Fitting a minibinder to a bacterial DUF1858 protein

The surface this binder covers, on a bacterial DUF1858 domain-containing protein, is a stretch of helix and loop rich in methionine, a flexible, oily residue that can mould itself around a partner.

The target sequence is: MAFTLDTTLGELLNDPQAKAVLEKQLPGIADNPMVAMVKGMSLNMILSMPQAAQLGITKEKVNAILAEVNKQVKR

The starting binder, 76 residues long, is: SLTVREAKRIIAILERKMQALADKMNEVVKKKNSYSGEELQRRIDALFYLFDPHANTWQKVIKELKKKLAEGAKDD

Computed backbone of the complex, before any changes:
């Protein structure tokens, strides 16, 4: 199953490979208390929020995360 | 001068408070199709407003207490 902009942050955190990529691009994200607030939001929804900058989440980083994770999930 | 029991209780209370706000946000997100985009954003902003004054304080206290508990475990 491919990860997309419709994937939730929580789904990425629940996948060990995706979580590792996420932590690489956004160090400390799993320990950020703000993550609990947005865990149920899709990546696209998070990007539309003004609070995304507080998490360090940009469109560029999200695209890089998805590209890397989908590459690893594919054989 | 906090005991281990007191530190664990404070951590649990603060984590529960944070989880309660996260649960409210999840309810808003689950019902997102019931709102216009503007109404949805206003509800999200309201929850962040409630969360923002506490986020750094609660996180800092939790982190420091967990660090002290880990140090105490090493001393056993």
């Amino acid at each position: 199953m491919a990860f997309t902009l419709d994937t939730t942050l929580g789904e990425l955190l629940n996948d060990p490979q995706a979580k590792a990529v996420l932590e690489k691009q956004l160090p400390g994200i799993a320990d950020n208390p703000m993550v609990a607030m947005v865990k149920g939001m899709s990546l696209n929804m998070i990007l539309s929020m003004p609070q995304a900058a507080q998490l360090g989440i940009t469109k560029e980083k999200v695209n890089a995360i998805l590209a890397e994770v989908n590459k690893q999930v594919k054989r | 001068s906090l005991t281990v029991r007191e530190a664990k209780r404070i951590i649990a209370i603060l984590e529960r408070k944070m989880q309660a706000l996260a649960d409210k946000m999840n309810e808003v997100v689950k019902k997102k199709n019931s709102y216009s985009g503007e109404e949805l954003q206003r509800r999200i902003d309201a929850l962040f407003y409630l969360f923002d004054p506490h986020a750094n304080t609660w996180q800092k206290v939790i982190k420091e207490l967990k660090k002290k508990l880990a140090e105490g475990a090493k001393d056993d």

From the binder's first helix, Leu21 meets target Met37, Ala22 meets target Ala36, Met25 spans target Met37 and Met41, and Val29 reaches target Met41 and Met45. From its second helix, Phe48 lies among target Met34, Met37, Val38, Met49 and Gln51, while Phe51 covers target Pro33, Met34 and Met37. Binder Gln59 touches target Pro33, and binder Asp45 hydrogen-bonds to target Gln51.

All structures and outcomes here are computed predictions, and none has been checked by experiment. Each mutant is made from the parent, the best binder so far, and compared with it.

What happens if p.Ala22Phe, p.Val29Phe and p.Gln59Ile put greasier side chains where the binder touches target Ala36, Met41, Met45 and Pro33? Computed binding goes down, and no reliable pose emerges. The rings may crowd the interface, though no single substitution can be blamed.

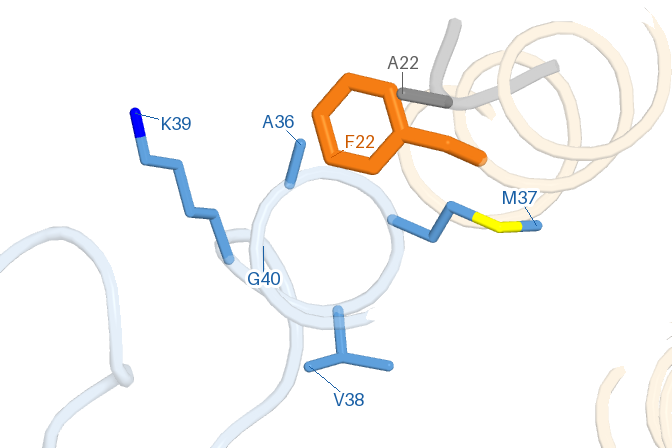
Binder p.Ala22Phe is shown near target Ala36 to Gly40, with the old side chain gray, the new one orange and target residues blue. The close-ups each come from a single predicted structure, whose polar contacts are dashed; a bond that most other predictions lack is treated as absent in the text.

What about p.Ala55Asn, at a second-helix alanine that only grazes target Pro33? This mutant is predicted to bind more tightly and becomes the parent. Asn55 makes no lasting target contact, but binder Ala22 now also reaches target Met37, and binder Asn26 hydrogen-bonds to the backbone of target Gly40. Binder Asp45 loses its hydrogen bond. The benefit seems indirect, perhaps a small change in how the helices sit.

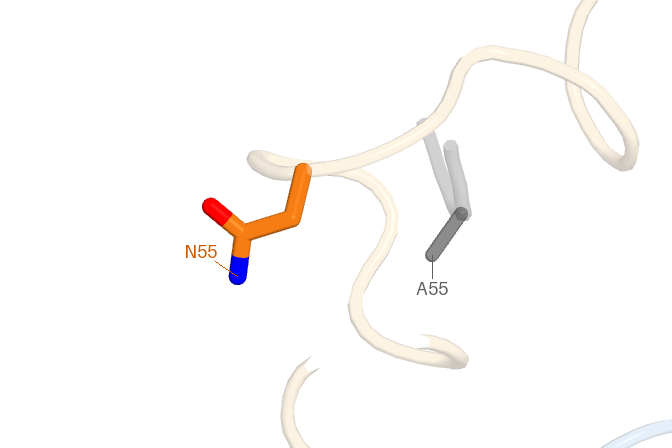
Binder p.Ala55Asn is shown with the old binder laid onto the new pose and no target residue close enough to draw.

Binder Leu21 now only brushes target Met37, so what does the larger ring of p.Leu21Tyr do? The mutant is less likely to bind, by the model. Yet Tyr21 does rest against target Met37, binder Leu40 and Ile44 reach target Met45 and Met41, and binder Asp45 regains its hydrogen bond. These added contacts leave the decline unexplained.

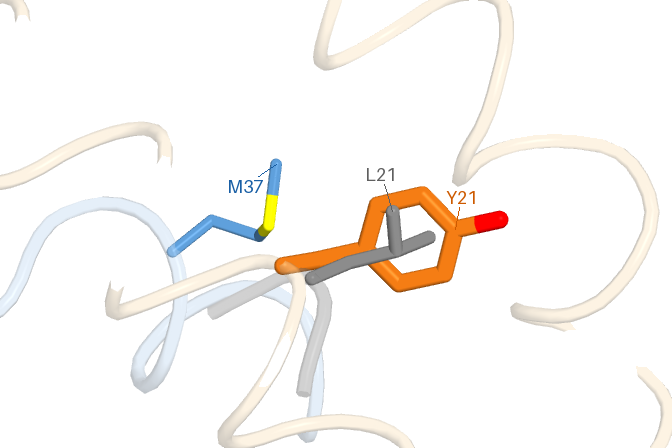
Binder p.Leu21Tyr appears beside target Met37.

How does the first helix take p.Leu21Met, p.Ala22Trp and p.Asn26Tyr, replacing residues that respectively brush target Met37, lie against Ala36 and Met37, and bond to Gly40? Predicted binding falls sharply, with no dependable pose. Tryptophan probably needs more room than the alanine site offers, and tyrosine is unlikely to reproduce asparagine's hydrogen bond.

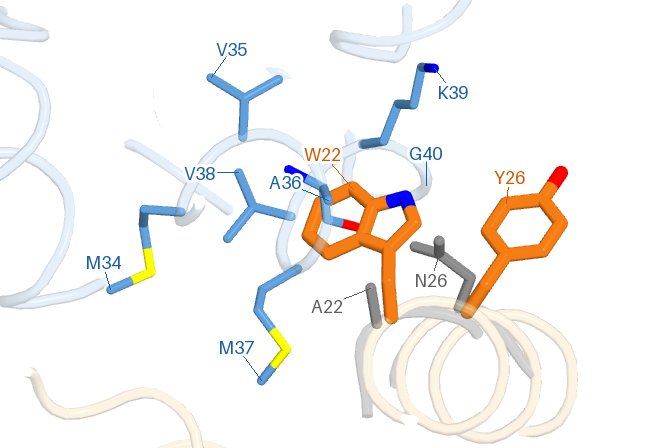
Binder p.Ala22Trp and p.Asn26Tyr are laid onto the parent's pose near target Met34 to Gly40.

Does p.Ala73Val matter, near the binder's C-terminus, where alanine has no regular target contact? Computed binding stays about level, and the parent is kept. Valine's extra methyl groups likewise find nothing on the target to touch.

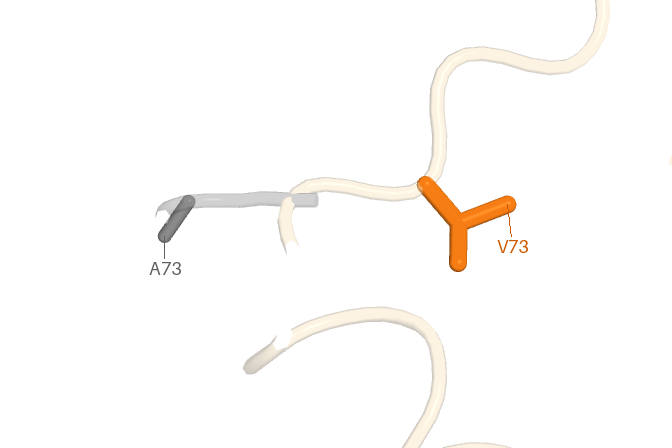
Binder p.Ala73Val is shown with the old binder laid onto the new pose and no target residue in range.

What if p.Asn33Asp adds negative charge at a first-helix position with no stable partner on the target? The prediction hardly moves, and the substitution is set aside. Aspartate is similar in shape and also stays free of the target, which may explain the indifference.

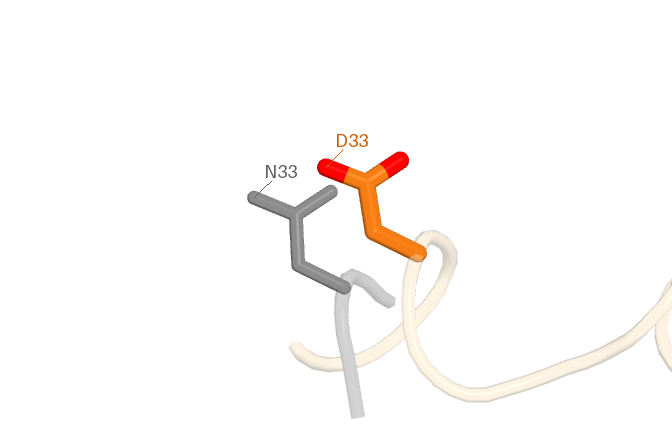
Binder p.Asn33Asp is shown, with no target residue near enough to draw.

And what of the same charge from p.Ile62Glu, at a second-helix isoleucine that also makes no steady target contact? This mutant is predicted to bind more weakly. Glutamate does not engage the target either, so the contacts offer no explanation.

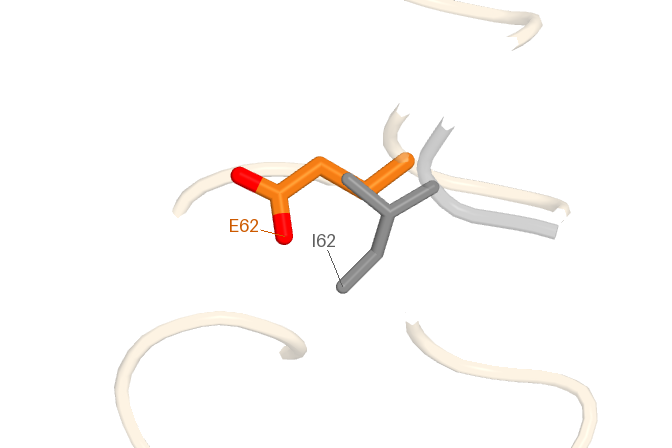
Binder p.Ile62Glu is shown, with the target out of range.

Would p.Arg43Lys register, replacing a second-helix arginine that has no lasting hold on the target? By the model, binding is about as likely as before, and the parent stays. Lysine keeps the positive charge and remains off the interface, so presumably little changes.

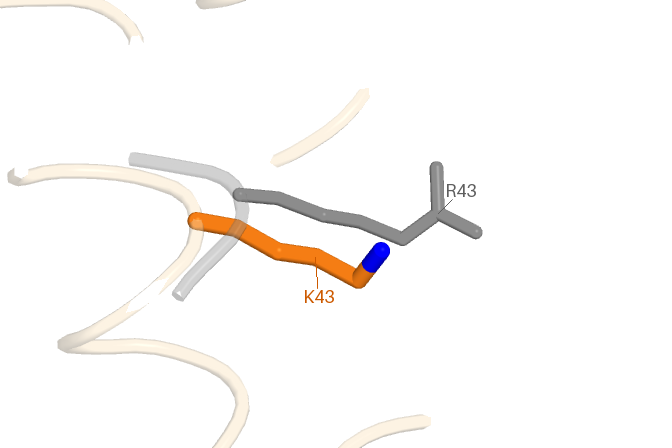
Binder p.Arg43Lys appears with no target residue nearby.

Can leucine stand in for the ring covering target Pro33, Met34 and Met37, as in p.Phe51Leu? Computed binding drops. Leu51 keeps those partners, binder Met18 and Ile44 reach target Pro33 and Met41, and binder Asp45 bonds to target Gln51 again. However, binder Phe48 loses target Met37, and binder Asn26 loses its backbone bond. A broad, flat ring probably fits against proline and methionine better than a branched chain does.

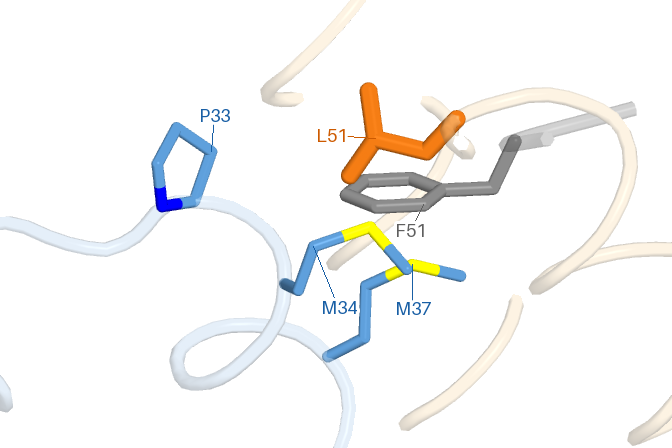
Binder p.Phe51Leu is shown against target Pro33, Met34 and Met37.

What if p.Phe51Ser puts something small and polar in place of that same ring? The mutant is predicted to bind more weakly than the parent. Ser51 touches only target Met37, which binder Phe48 again loses, although binder Leu21 and Ile44 settle against target Met37 and Met41. Both replacements suggest that Phe51 covers its own patch and also helps position the neighbouring ring.

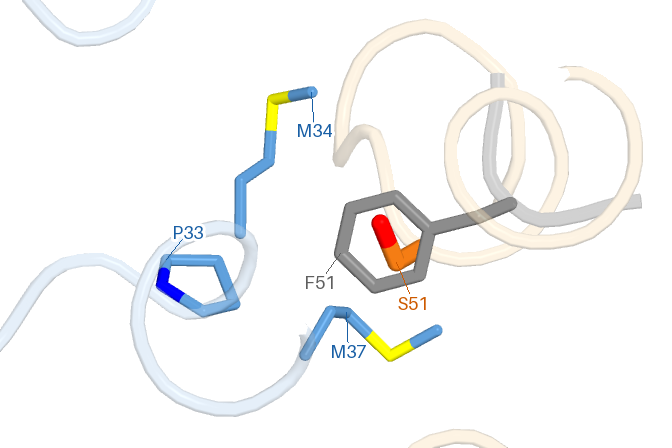
Binder p.Phe51Ser is shown with target Pro33, Met34 and Met37.

Suppose p.Asn26Phe replaces the partner of target Gly40, while p.Phe48Ile and p.Phe51Met replace the rings over target Met34 and Met37: what follows? Binding becomes far less likely, by the model, and no pose can be trusted. All the new residues are hydrophobic, which suggests that oiliness is insufficient without a matching shape.

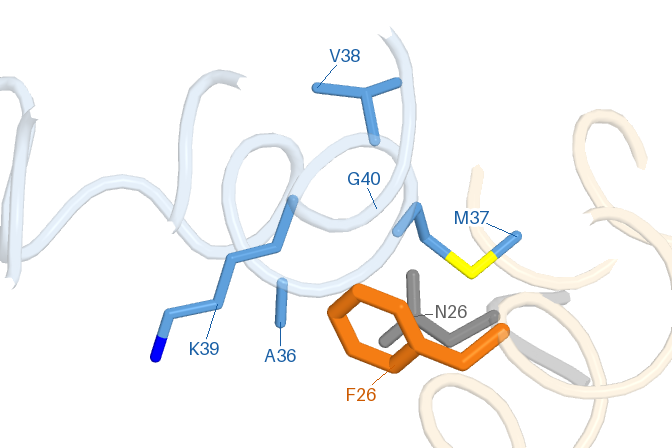
Binder p.Asn26Phe is laid onto the parent's pose beside target Ala36 to Gly40.

How do p.Leu21Phe, p.Ala22Lys and p.Val29Trp fare along the first-helix face that meets target Ala36, Met37, Met41 and Met45? Computed binding goes down steeply, and the binder's placement becomes uncertain. Each side chain grows, so together they may hold the helix off the target, and lysine may also bring charge into a nonpolar contact.

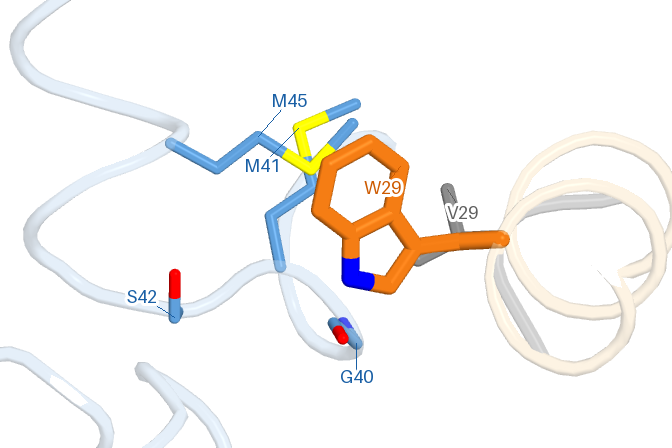
Binder p.Val29Trp is laid onto the parent's pose near target Gly40, Met41, Ser42 and Met45.

What comes of p.Met25Phe, p.Phe48Asn and p.Phe51Tyr, at residues that all converge on target Met37? The mutant is predicted to bind much more weakly and has no convincing pose. Plausibly, stiffening a flexible side chain while adding an amide and a hydroxyl spoils the oily centre, though the effects cannot be separated.

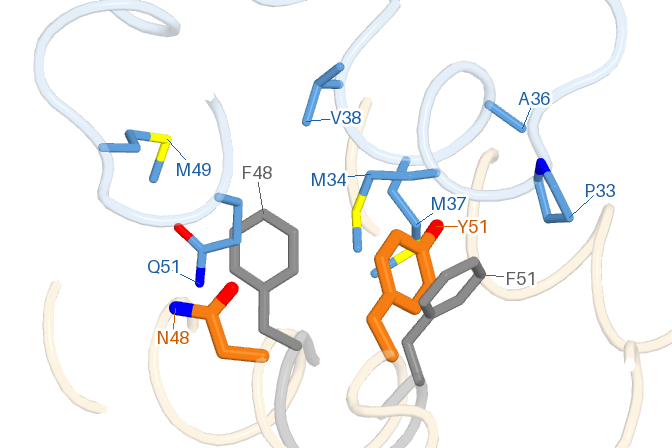
Binder p.Phe48Asn and p.Phe51Tyr are laid onto the parent's pose among target residues including Pro33, Met34, Met37 and Met49.

What about p.Asn26Leu, p.Val29Phe and p.Phe48Tyr, changing the bond to target Gly40, the contact with target Met41 and Met45, and the ring beside target Met49? Predicted binding suffers a large loss, leaving no reliable structure to inspect. Leucine's side chain cannot hydrogen-bond, and the other substitutions add bulk, so any of them could contribute.

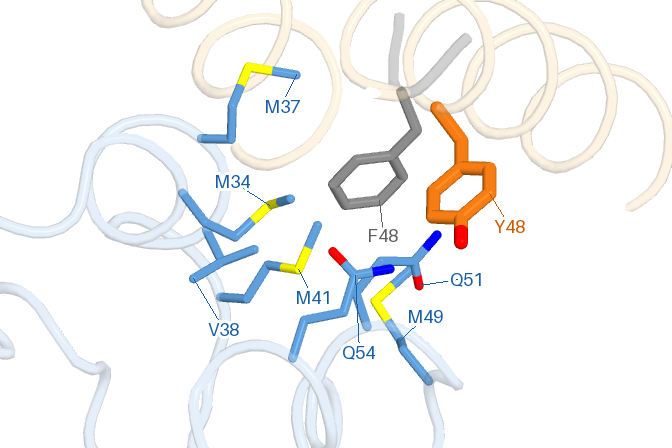
Binder p.Phe48Tyr is laid onto the parent's pose among target residues including Met34, Met37, Met49 and Gln51.

Can the rings be redistributed, with p.Val29Phe by target Met41 and Met45, p.Phe48Ser amid the target's central methionines, and p.Gln59Tyr by target Pro33? By the model, this mutant is much less likely to bind, and its pose is unresolved. Serine probably leaves a central hollow that rings at the edges cannot make up for.

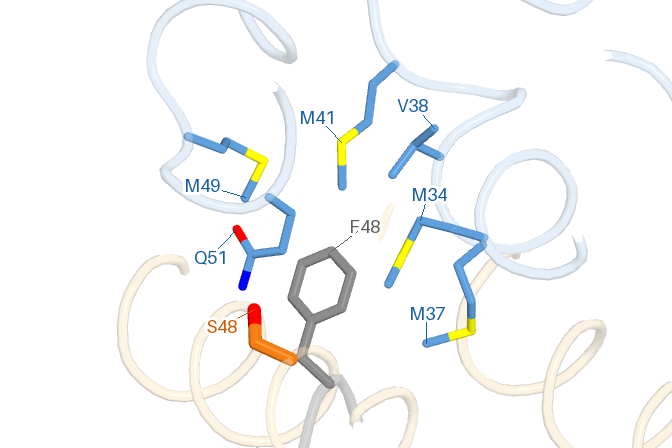
Binder p.Phe48Ser is laid onto the parent's pose near target residues including Met34, Met37, Val38 and Met49.

What happens when p.Ala22Leu enlarges the residue against target Ala36 and Met37, while p.Val29Thr and p.Phe51Gln add polarity by target Met41 and Pro33, respectively? Computed binding plunges, and no clear docking arrangement remains. Crowding and the cost of burying polar groups are both possible causes.

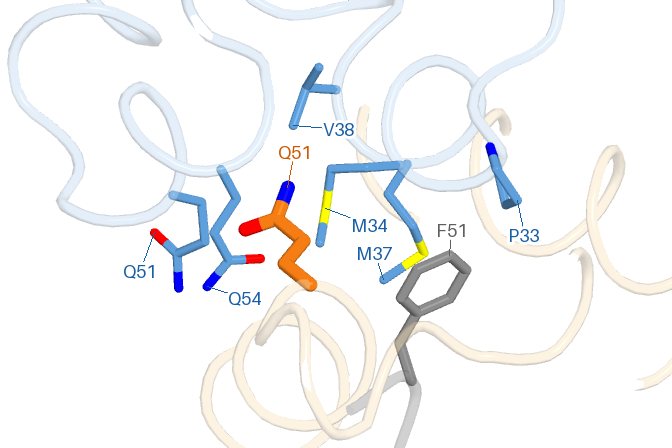
Binder p.Phe51Gln is laid onto the parent's pose near target residues including Pro33, Met34 and Met37.

What would you expect from p.Asn33Asp, p.Thr57Leu and p.Ile62Glu together, all at positions without steady target contact? This mutant is predicted to bind far more tightly and becomes the parent. The new residues stay off the target, but binder Met18 and Trp58 now lie against target Pro33. Meanwhile binder Asn26 loses its bond to target Gly40, binder Val29 leaves target Met45, and binder Phe48 leaves target Val38.

The binder may have settled toward the proline end of the patch. Alone, p.Asn33Asp is neutral and p.Ile62Glu unfavourable, which makes it tempting to credit Leu57, since leucine favours helices more than threonine does. But that substitution is never tested alone, so the gain belongs to the combination.

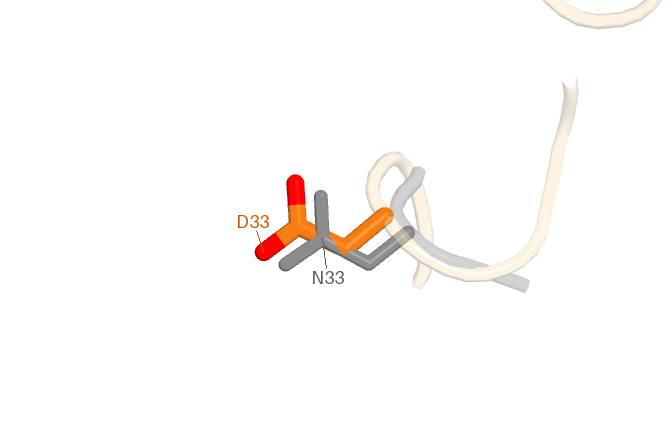
Binder p.Asn33Asp is shown, with no target residue within drawing distance.

How does this parent respond to p.Ala22Tyr at target Ala36 and Met37, p.Leu47Ile at a glancing contact with Met37, and p.Phe48Tyr amid target Met34, Met37, Met49 and Gln51? Computed binding falls a long way, and the pose changes. Tyr22 now meets target Met34, Gln51, Gln54 and Leu55, Tyr48 moves to target Ala36 and Met37, and Ile47 still grazes target Met37. The tyrosine positions have roughly traded patches, suggesting that the original arrangement cannot accommodate this combination.

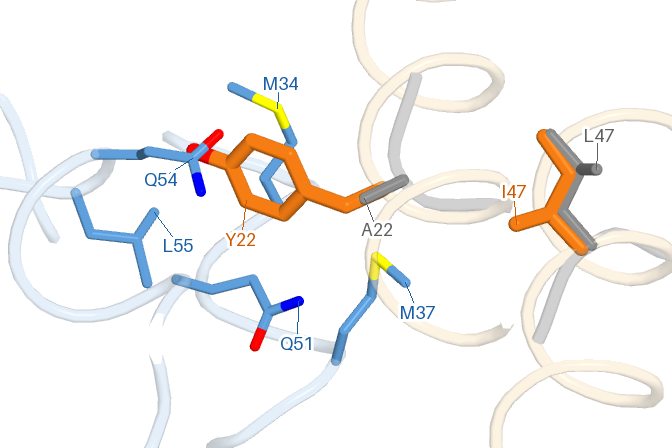
Binder p.Ala22Tyr and p.Leu47Ile are shown near target Met34, Met37, Gln51, Gln54 and Leu55, with the old binder laid onto the new pose.

What does p.Phe48Val do alone, shortening the side chain that spans target Met34, Met37, Met49 and Gln51? The mutant is less likely to bind, by the model. Val48 keeps only target Gln51, although binder Val29 regains target Met45. Valine is hydrophobic but appears too short to reach the methionines that the ring gathers around itself.

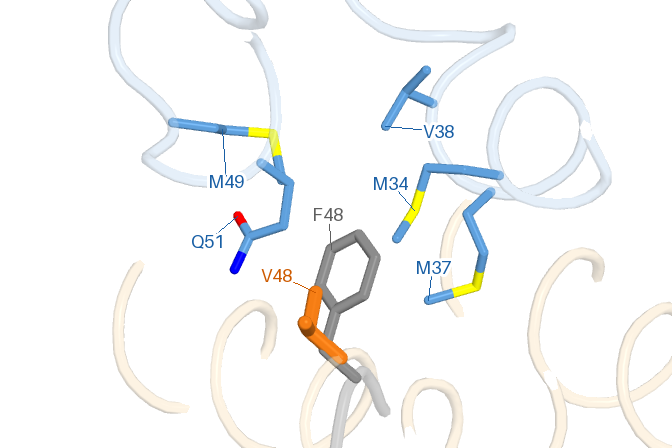
Binder p.Phe48Val is shown among target Met34, Met37, Val38, Met49 and Gln51.

The best design overall carries p.Asn33Asp, p.Ala55Asn, p.Thr57Leu and p.Ile62Glu. It has a confidently modelled interface and is predicted to bind far more tightly than the starting binder.

Its sequence is: SLTVREAKRIIAILERKMQALADKMNEVVKKKDSYSGEELQRRIDALFYLFDPHNNLWQKVEKELKKKLAEGAKDD

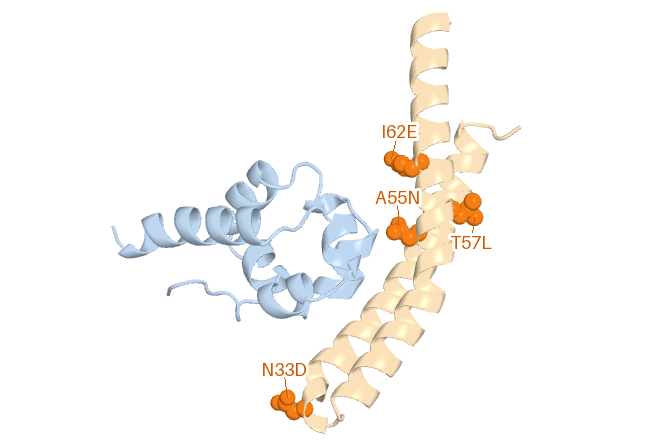
The final complex is shown with the target pale blue, the binder pale orange and side chains that differ from the start as orange spheres.

What, then, does this target want? The predictions favour phenylalanine at binder positions 48 and 51, together covering target Pro33, Met34, Met37, Met49 and Gln51. Single substitutions support both choices. Around these rings, the best model has small Ala22 against target Ala36 and Met37, flexible Met25 across target Met37 and Met41, compact Val29 on target Met41, and hydrophobic Met18 and Trp58 against target Pro33. The preferences at binder positions 22, 25 and 29 rest only on combined substitutions, and positions 18 and 58 are untested.

The predictions argue against shrinking the central rings, making them polar, or loading the first helix with bulky side chains. They do not consistently reward extra contacts or hydrogen bonds. They favour keeping the hydrophobic centre intact and varying positions off the interface, judging each combination as a whole.